Student: The target is chorismate mutase from Aliikangiella.

Target sequence: MKEPEANNTHSDLDELRKAIDRIDEKLINLLTQRSNCVEKIAEIKCHSKVSIYDSERENKILQAVTENNPTKYQSVDMANIFHAILRAGLNQQLLYRSEHIDD

Starting minibinder: NPFDYDKPLFLEYLEKMLKAVENGEREEAGKLADEFEKAFKPLVAAVAVLRVIVKFSKKFAKGKLPPYVIEDLKAGLKSNIEASRKKIAASQ

A model of the two together, with the target as the first chain:
Amino acid sequence: MKEPEANNTHSDLDELRKAIDRIDEKLINLLTQRSNCVEKIAEIKCHSKVSIYDSERENKILQAVTENNPTKYQSVDMANIFHAILRAGLNQQLLYRSEHIDD
Amino acid sequence: NPFDYDKPLFLEYLEKMLKAVENGEREEAGKLADEFEKAFKPLVAAVAVLRVIVKFSKKFAKGKLPPYVIEDLKAGLKSNIEASRKKIAASQ
């Protein structure tokens, strides 16, 4: 009795998709933790009256993720991912500052 | 659809607003912020960071934006200019 190769391939893909779903849950949890840190940073910057943008810190992060990239992603793709994360953090801090500028 | 907007005009406003803020042109920055908000009302309503840019530009125009926050306004404008340029280039 032969069974179709497509059925076995479909089942294998579904297991890998479930594994990716679990990894994505962990990624969301880490981004949640990061955003909680960024909120506390925004609060400190508001009280200390310092600007949000920190070009040295951002450049160090981007350099770290591209120079010794351990992933199978191209380094330019890693840089684009972290640039998006950094931009989301900047937007978070701008919104916080806007809500607290009159305090 | 708030995301169906005149992208070249949107970019032009952001560039002019940044130039006005960089040059300390308070009255011009306020005029541009009012025009921008009216011209892109659905988009500004949908995108919180654009509302912040409008709010901060108006405070800048009134001389009520602290210098360290003026740097934040410039950074926000530059970030949105870069994003807008990428969207325009991708649509070619």
């Amino acid at each position: 009795m032969k069974e179709p190769e497509a059925n076995n391939t479909h089942s294998d893909l579904d297991e890998l998709r479930k594994a990716i779903d679990r990894i994505d849950e962990k990624l969301i949890n880490l981004l949640t933790q990061r955003s909680n840190c960024v909120e506390k940073i925004a609060e400190i910057k508001c009280h200390s009256k310092v600007s949000i943008y920190d070009s040295e810190r951002e450049n160090k992060i981007l350099q770290a993720v591209t120079e010794n990239n351990p992933t199978k992603y191209q380094s330019v793709d890693m840089a684009n991912i972290f640039h998006a994360i950094l931009r989301a953090g900047l937007n978070q801090q701008l919104l916080y500052r806007s809500e607290h500028i009159d305090d | 659809n708030p995301f169906d907007y005149d992208k070249p005009l949107f970019l032009e406003y952001l560039e002019k607003m940044l130039k006005a803020v960089e040059n300390g042109e308070r009255e011009e920055a306020g005029k541009l912020a009012d025009e921008f908000e009216k011209a892109f009302k659905p988009l500004v309503a949908a995108v919180a960071v654009l509302r912040v840019i409008v709010k901060f530009s108006k405070k800048f125009a009134k001389g009520k934006l602290p210098p360290y926050v003026i740097e934040d306004l410039k950074a926000g404008l530059k970030s949105n200019i870069e994003a807008s340029r990428k969207k325009i280039a991708a649509s070619q």

The structures and binding effects here are model predictions, so experiments might show something different.

Is the binder mutation Asp72Lys likely to hurt the interaction?

Tutor: Yes, it is predicted to hurt badly. Asp72, on the binder's fifth helix, rests against target Ser51 and Ile52, hydrogen-bonds to the Ile52 backbone and forms a salt bridge with target Arg97. The mutant has no reliably placed complex, probably because lysine puts a positive charge beside that arginine. The starting design remains our reference.

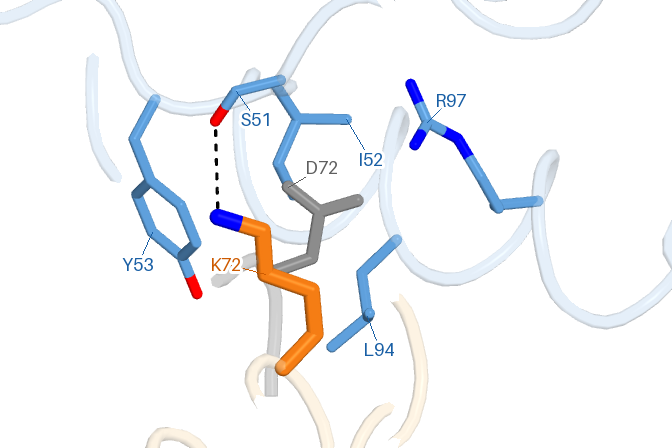
Asp72Lys is shown with the old side chain in gray, the new one in orange, and target Ser51, Ile52, Tyr53, Leu94 and Arg97 in blue. The close-ups each come from a single predicted structure, whose polar contacts are dashed; the text goes by what most predictions agree on, which may be fewer bonds.

Student: In the model, does Glu71Asp tighten or loosen the complex?

Tutor: Neither; the modelled binding is about the same. Glu71, also on helix 5, only grazes target Ser51, while the shorter aspartate hydrogen-bonds to it. That bond may merely replace one with water. The reference keeps glutamate.

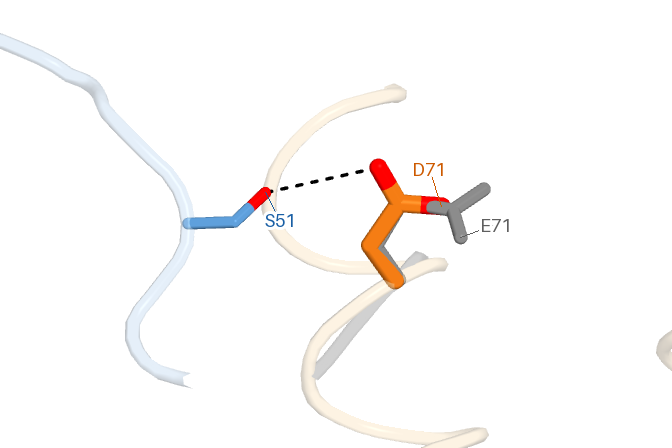
Glu71Asp is shown with target Ser51.

Student: Might the Asn80Gln mutant bind more poorly?

Tutor: No, similar binding is expected. Binder Asn80, on helix 5, hydrogen-bonds to target Arg87. The longer glutamine just brushes target Asn91, and binder Ser79 also loses its bond to Arg87. These bonds therefore seem to contribute little. Asn80 stays.

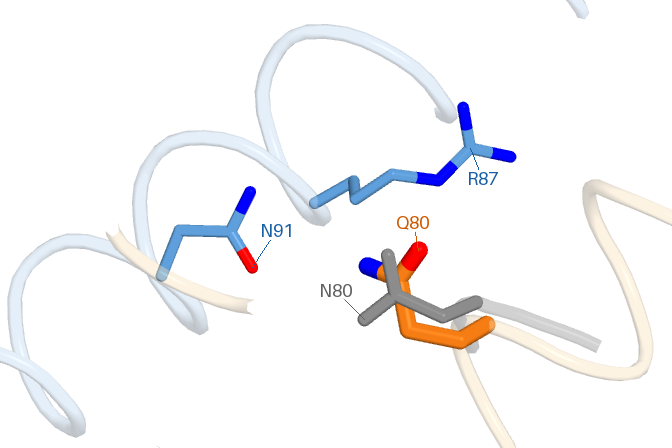
Asn80Gln is shown with target Arg87 and Asn91.

Student: What's the binding verdict on Ile70Val?

Tutor: Favorable: stronger predicted binding. Valine is one carbon smaller, but neither residue keeps up any contact with the target from this helix 5 position, so the contacts don't explain the gain. The Ile70Val mutant becomes the reference.

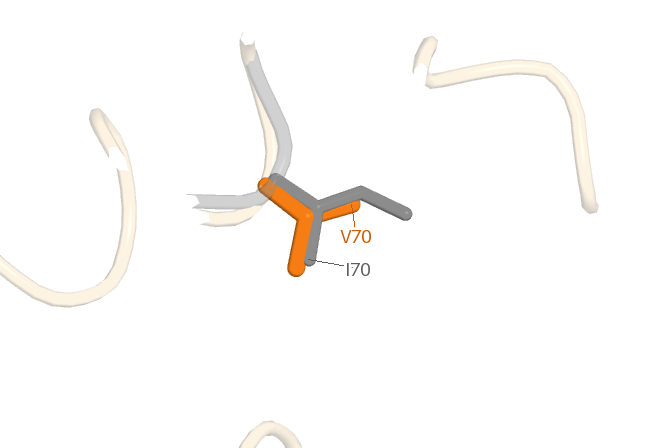
Ile70Val is shown with no target residue near enough to draw.

Student: Should I prioritize Phe56Leu when choosing binders to make?

Tutor: No, predicted binding falls. Phe56, on helix 4, lies against target Arg97, Ser98 and Ile101, whereas leucine makes no lasting contact. It is hydrophobic too, but apparently lacks the ring's reach and broad face. Phe56 stays.

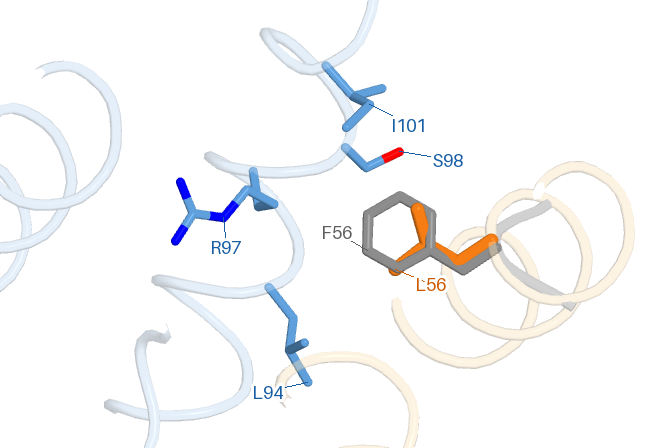
Phe56Leu is shown with target Leu94, Arg97, Ser98 and Ile101.

Student: Is Tyr68Trp likely to harm the interaction?

Tutor: Yes, a large loss is predicted. Binder Tyr68, on helix 5, nestles against target Lys49, Val50 and Arg97, and its backbone hydrogen-bonds to target Ser51. Tryptophan keeps only Lys49. Binder Lys59 and Val69 also lose their packing against target Ile101 and Arg97, respectively.

Binder Asp72 gains a hydrogen bond to Ser51, and binder Ala83 meets target Arg87, but these don't compensate. The larger ring probably fits poorly between the target's loop and helix. Tyr68 stays.

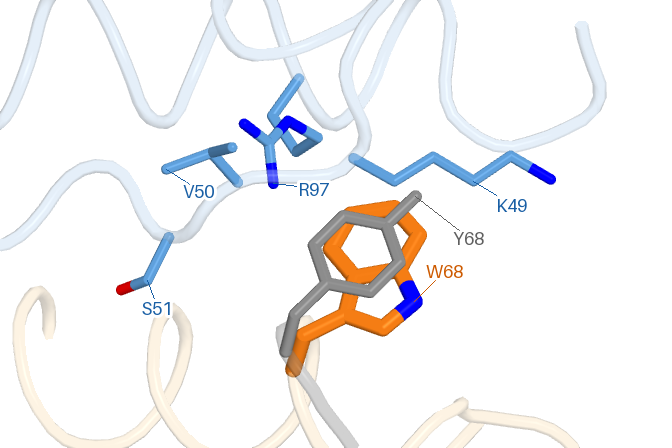
Tyr68Trp is shown with target Lys49, Val50, Ser51 and Arg97.

Student: Does Tyr68Gly tighten or loosen the modelled complex?

Tutor: It loosens it greatly in the model. Glycine holds none of the tyrosine's contacts. Binder Asp72 trades packing against target Ser51 for a hydrogen bond, and binder Ala83 again meets target Arg87. Since both enlarging and removing the side chain cost so much, tyrosine's particular shape seems to matter, and the reference keeps it.

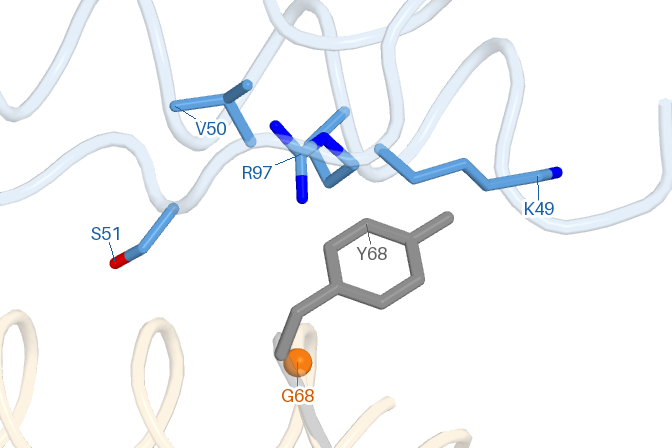
Tyr68Gly is shown with target Lys49, Val50, Ser51 and Arg97.

Student: Would you expect Ala75Pro to bind more poorly?

Tutor: Yes, far poorer binding is expected. Binder Ala75 sits against target Tyr53, and with proline the model finds no convincing bound arrangement. Proline lacks the backbone hydrogen that helices use for internal bonding, so it may distort helix 5. Ala75 stays.

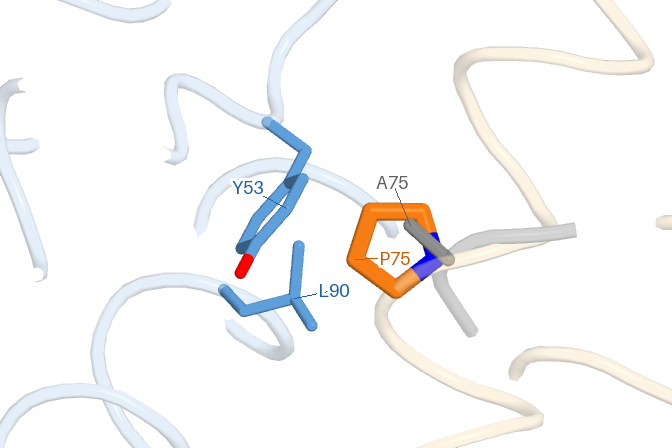
The Ala75Pro mutant is laid onto the earlier design's pose, with target Tyr53 and Leu90.

Student: What's the verdict on Phe56Ala?

Tutor: Very unfavorable: much weaker predicted binding. The ring that covers target Arg97, Ser98 and Ile101 shrinks to a methyl group, and the binder can no longer be placed with confidence. Together with the leucine mutant, this suggests that the less side chain remains here, the greater the loss. The reference is unchanged.

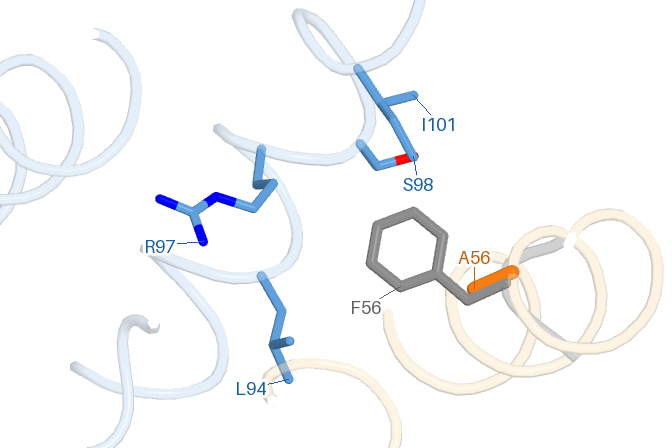
Phe56Ala is shown with target Leu94, Arg97, Ser98 and Ile101.

Student: Should Val52Ala be a priority?

Tutor: No, computed binding drops. Val52, on helix 4, fits against target Leu94, Leu95 and Ser98, while alanine only skims Leu94 and Ser98. Binder Val49 picks up contact with Leu94, but that apparently cannot replace the nonpolar surface that Val52 buries. Val52 stays.

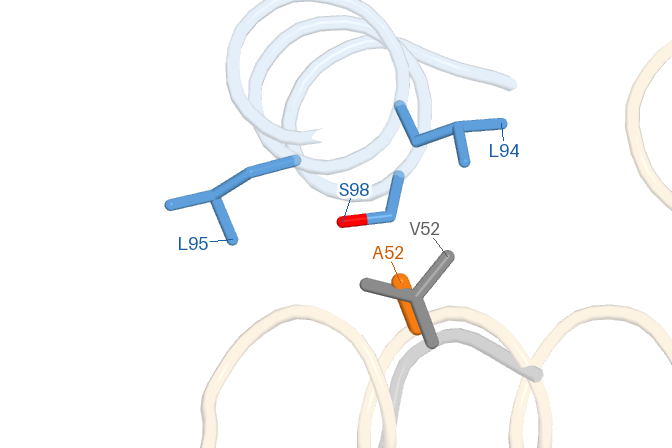
Val52Ala is shown with target Leu94, Leu95 and Ser98.

Student: Is Val49Leu likely to hurt the interaction?

Tutor: Yes, it is predicted to weaken it. In the reference, Val49 on helix 4 touches target Asn91 and Leu95. Leucine keeps Asn91 but exchanges Leu95 for Leu94. The compact valine may fit this stretch of target helix better, and it is retained.

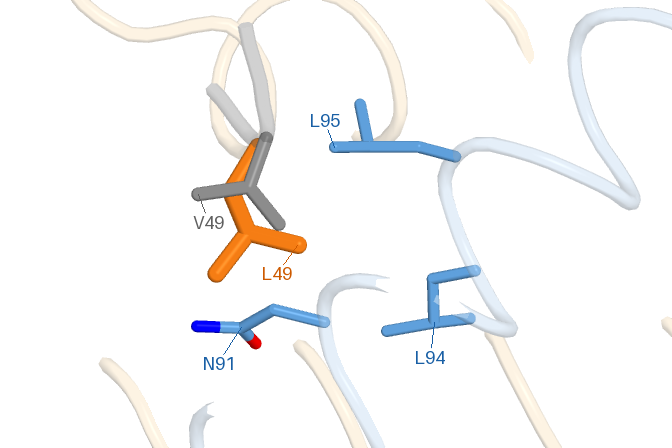
Val49Leu is shown with target Asn91, Leu94 and Leu95.

Student: In the model, does Gly76Ala tighten or loosen the complex?

Tutor: Neither; computed binding hardly changes. Gly76, on helix 5, has only glancing contact with target Leu94, and alanine adds an equally faint touch on target Tyr53. There seems to be room for a methyl group but little to gain from it. Gly76 stays.

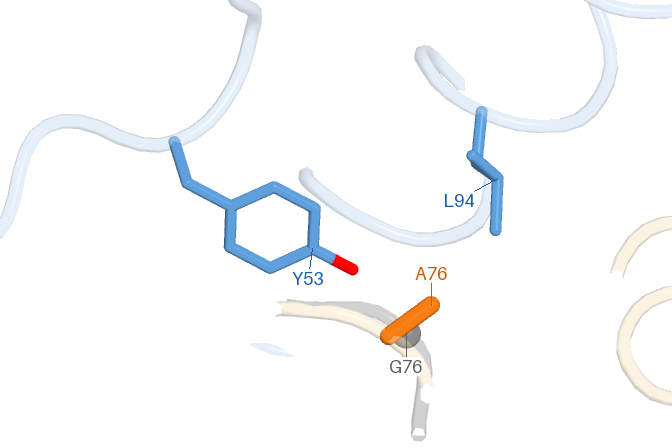
Gly76Ala is shown with target Tyr53 and Leu94.

Student: Might the Ala48Tyr mutant bind more poorly?

Tutor: Yes, much poorer binding is expected. Ala48, on helix 4, rests on target Leu95. Tyrosine keeps that contact and also reaches target Asn91, so the contacts alone don't account for the loss. One possibility is that the bulky ring crowds a spot where the helices approach closely. The mutation is dropped.

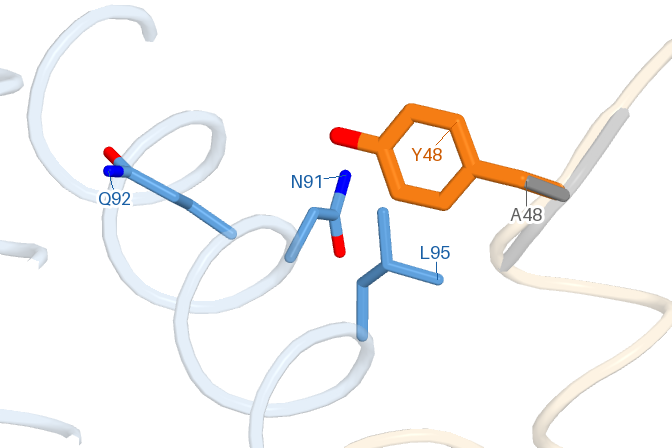
Ala48Tyr is shown with target Asn91, Gln92 and Leu95.

Student: What's the binding verdict on Lys86Arg?

Tutor: Indifferent: no real change is predicted. Lys86, on helix 5, lightly brushes the target's Asn80, and arginine brushes target His83 as well. The charge is preserved and the contacts stay marginal, which may be why the swap matters so little. Lys86 stays.

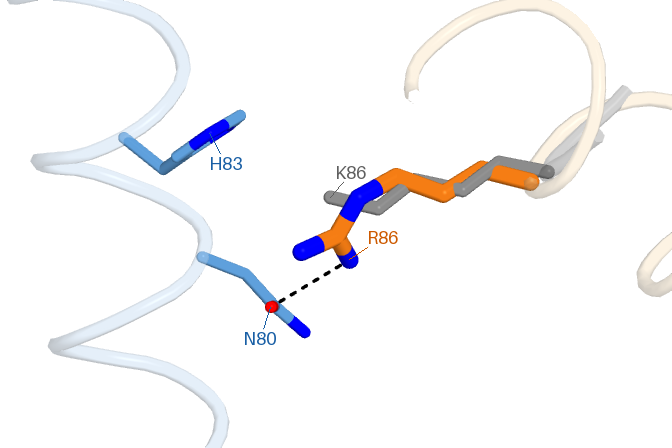
Lys86Arg is shown with target Asn80 and His83.

Student: Should I prioritize Asp72Tyr?

Tutor: No, predicted binding falls sharply. Tyrosine lies against target Ser51, Ile52, Leu94 and Arg97 and hydrogen-bonds to Arg97, but the salt bridge and the bond to the Ile52 backbone are gone. Binder Ala75 and Ala83 gain contact with target Leu90 and Arg87, respectively, while binder Lys59 leaves target Ile101.

Like lysine, tyrosine removes a small, negatively charged group that links the target's loop and helix. Extra packing seems to be no substitute, and Asp72 stays.

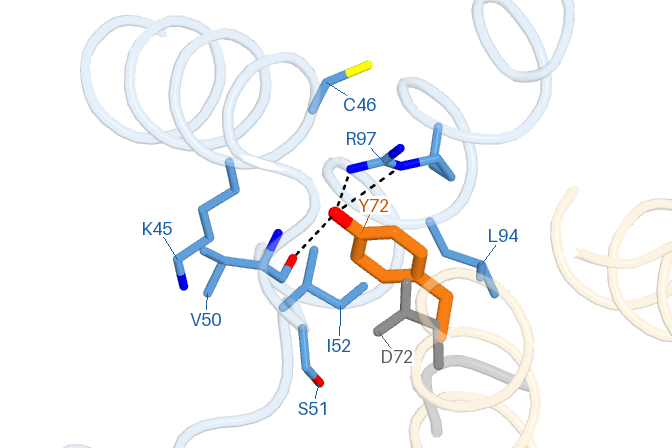
Asp72Tyr is shown with target residues including Ser51, Ile52, Leu94 and Arg97.

Student: Is Val49Trp likely to weaken the interaction?

Tutor: Yes, weaker binding is predicted. Tryptophan keeps the contact with target Asn91 but loses Leu95, although binder Ala83 gains contact with target Arg87. Both larger replacements at position 49 give up Leu95, which supports the idea that compact valine fits better. The reference is unchanged.

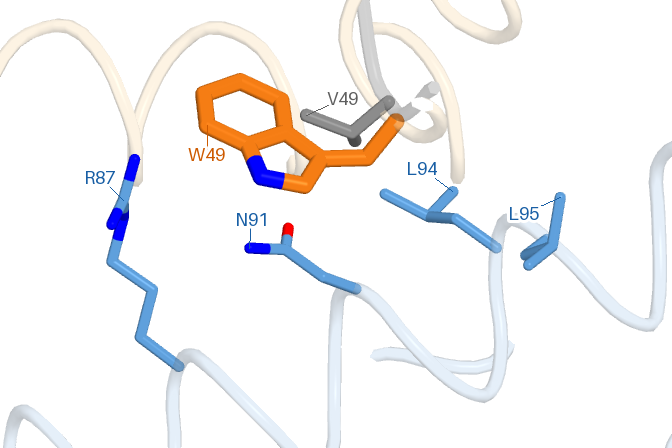
Val49Trp is shown with target Arg87, Asn91, Leu94 and Leu95.

Student: Does Ala48Pro tighten or loosen the modelled complex?

Tutor: The model says it tightens it. Proline rests on target Leu95 as alanine does, and neighboring binder Val49 gains contact with target Leu94. Unlike tyrosine, proline adds only a little nonpolar bulk, and it may adjust helix 4 into a closer fit. The mutation is kept, making Ala48Pro+Ile70Val the reference.

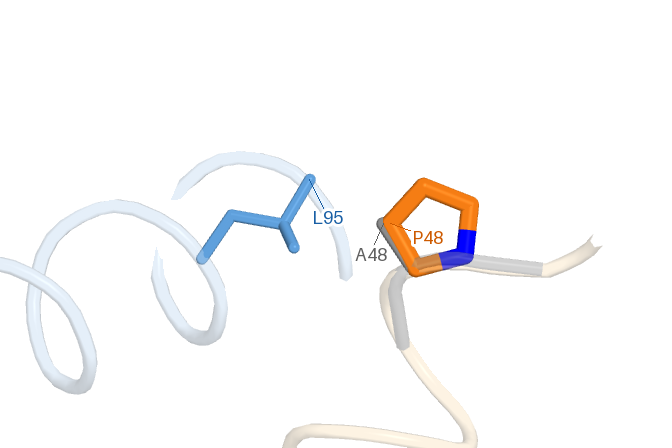
Ala48Pro is shown with target Leu95.

Student: Would you expect Pro8Glu to bind more poorly?

Tutor: No, expected binding is similar. Position 8 is on the binder's first helix, where neither proline nor glutamate stays in contact with the target, so the new charge probably has little to act on. Pro8 stays.

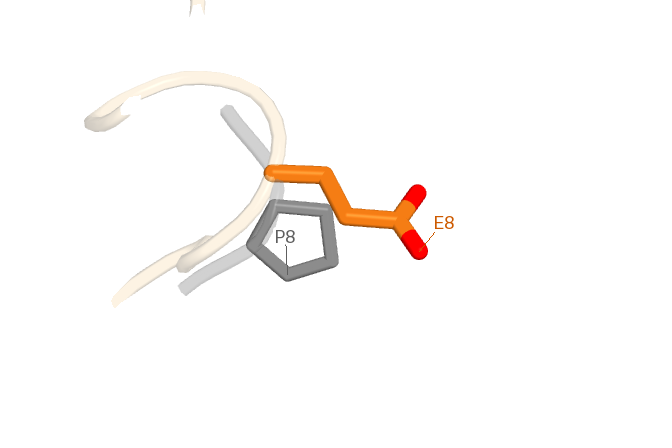
Pro8Glu is shown with no target residue near enough to draw.

Student: What's the verdict on Val52Ala in this reference?

Tutor: Strongly unfavorable: far weaker predicted binding. Valine's packing against target Leu94, Leu95 and Ser98 again dwindles to faint contact with Leu94 and Ser98. This time binder Lys55 also loses a hydrogen bond to target Ser98, binder Phe56 leaves target Ile101, and binder Lys59 loses its salt bridge with target Asp102.

In exchange, Lys55 pairs with target Asp103, Lys59 bonds to the Asp102 backbone, and binder Ala83 meets target Arg87. Val52 matters in both backgrounds, and here it may also hold its neighbors in position. The mutation is dropped.

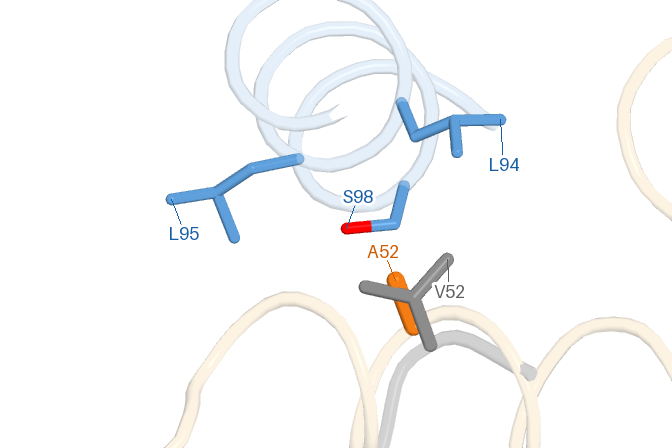
Val52Ala is shown with target Leu94, Leu95 and Ser98.

Student: Which design comes out best overall?

Tutor: Ala48Pro+Ile70Val. It is predicted to bind far better than the starting design, and its interface is modelled with confidence.

Final sequence: NPFDYDKPLFLEYLEKMLKAVENGEREEAGKLADEFEKAFKPLVAAVPVLRVIVKFSKKFAKGKLPPYVVEDLKAGLKSNIEASRKKIAASQ

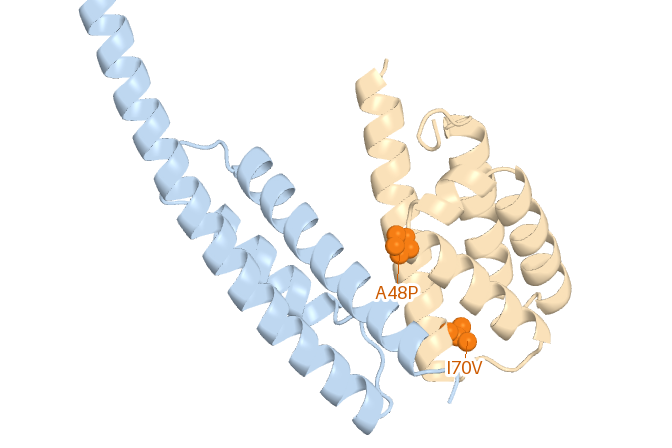
The final complex is shown with the target in pale blue, the binder in pale orange, and the Ala48Pro+Ile70Val side chains as orange spheres.

Student: What does this target want from a binder?

Tutor: The predictions favor an interface carried by binder helices 4 and 5. On helix 4, they favor compact nonpolar residues against the target helix around Leu94 and Leu95: proline at 48 and valine at 49 and 52. Position 56 does best with phenylalanine's broad ring over target Arg97, Ser98 and Ile101. Binder Lys55 and Lys59 pair with target Asp102 in the final model, though no mutant tests them directly.

On helix 5, they favor tyrosine at 68 against the target loop around Lys49 and Val50, aspartate at 72 to join target Arg97 and the Ile52 backbone, and alanine at 75 against target Tyr53. Valine is preferred to isoleucine at 70, for reasons the contacts don't reveal. The mutations tried at binder positions 8, 71, 76, 80 and 86 make little difference.

The predictions argue against bulky residues at 48 and 49, smaller ones at 52 and 56, tryptophan or glycine at 68, losing the acid at 72, and proline at 75. They reward a suitable shape and charge at these positions more consistently than they reward added contacts.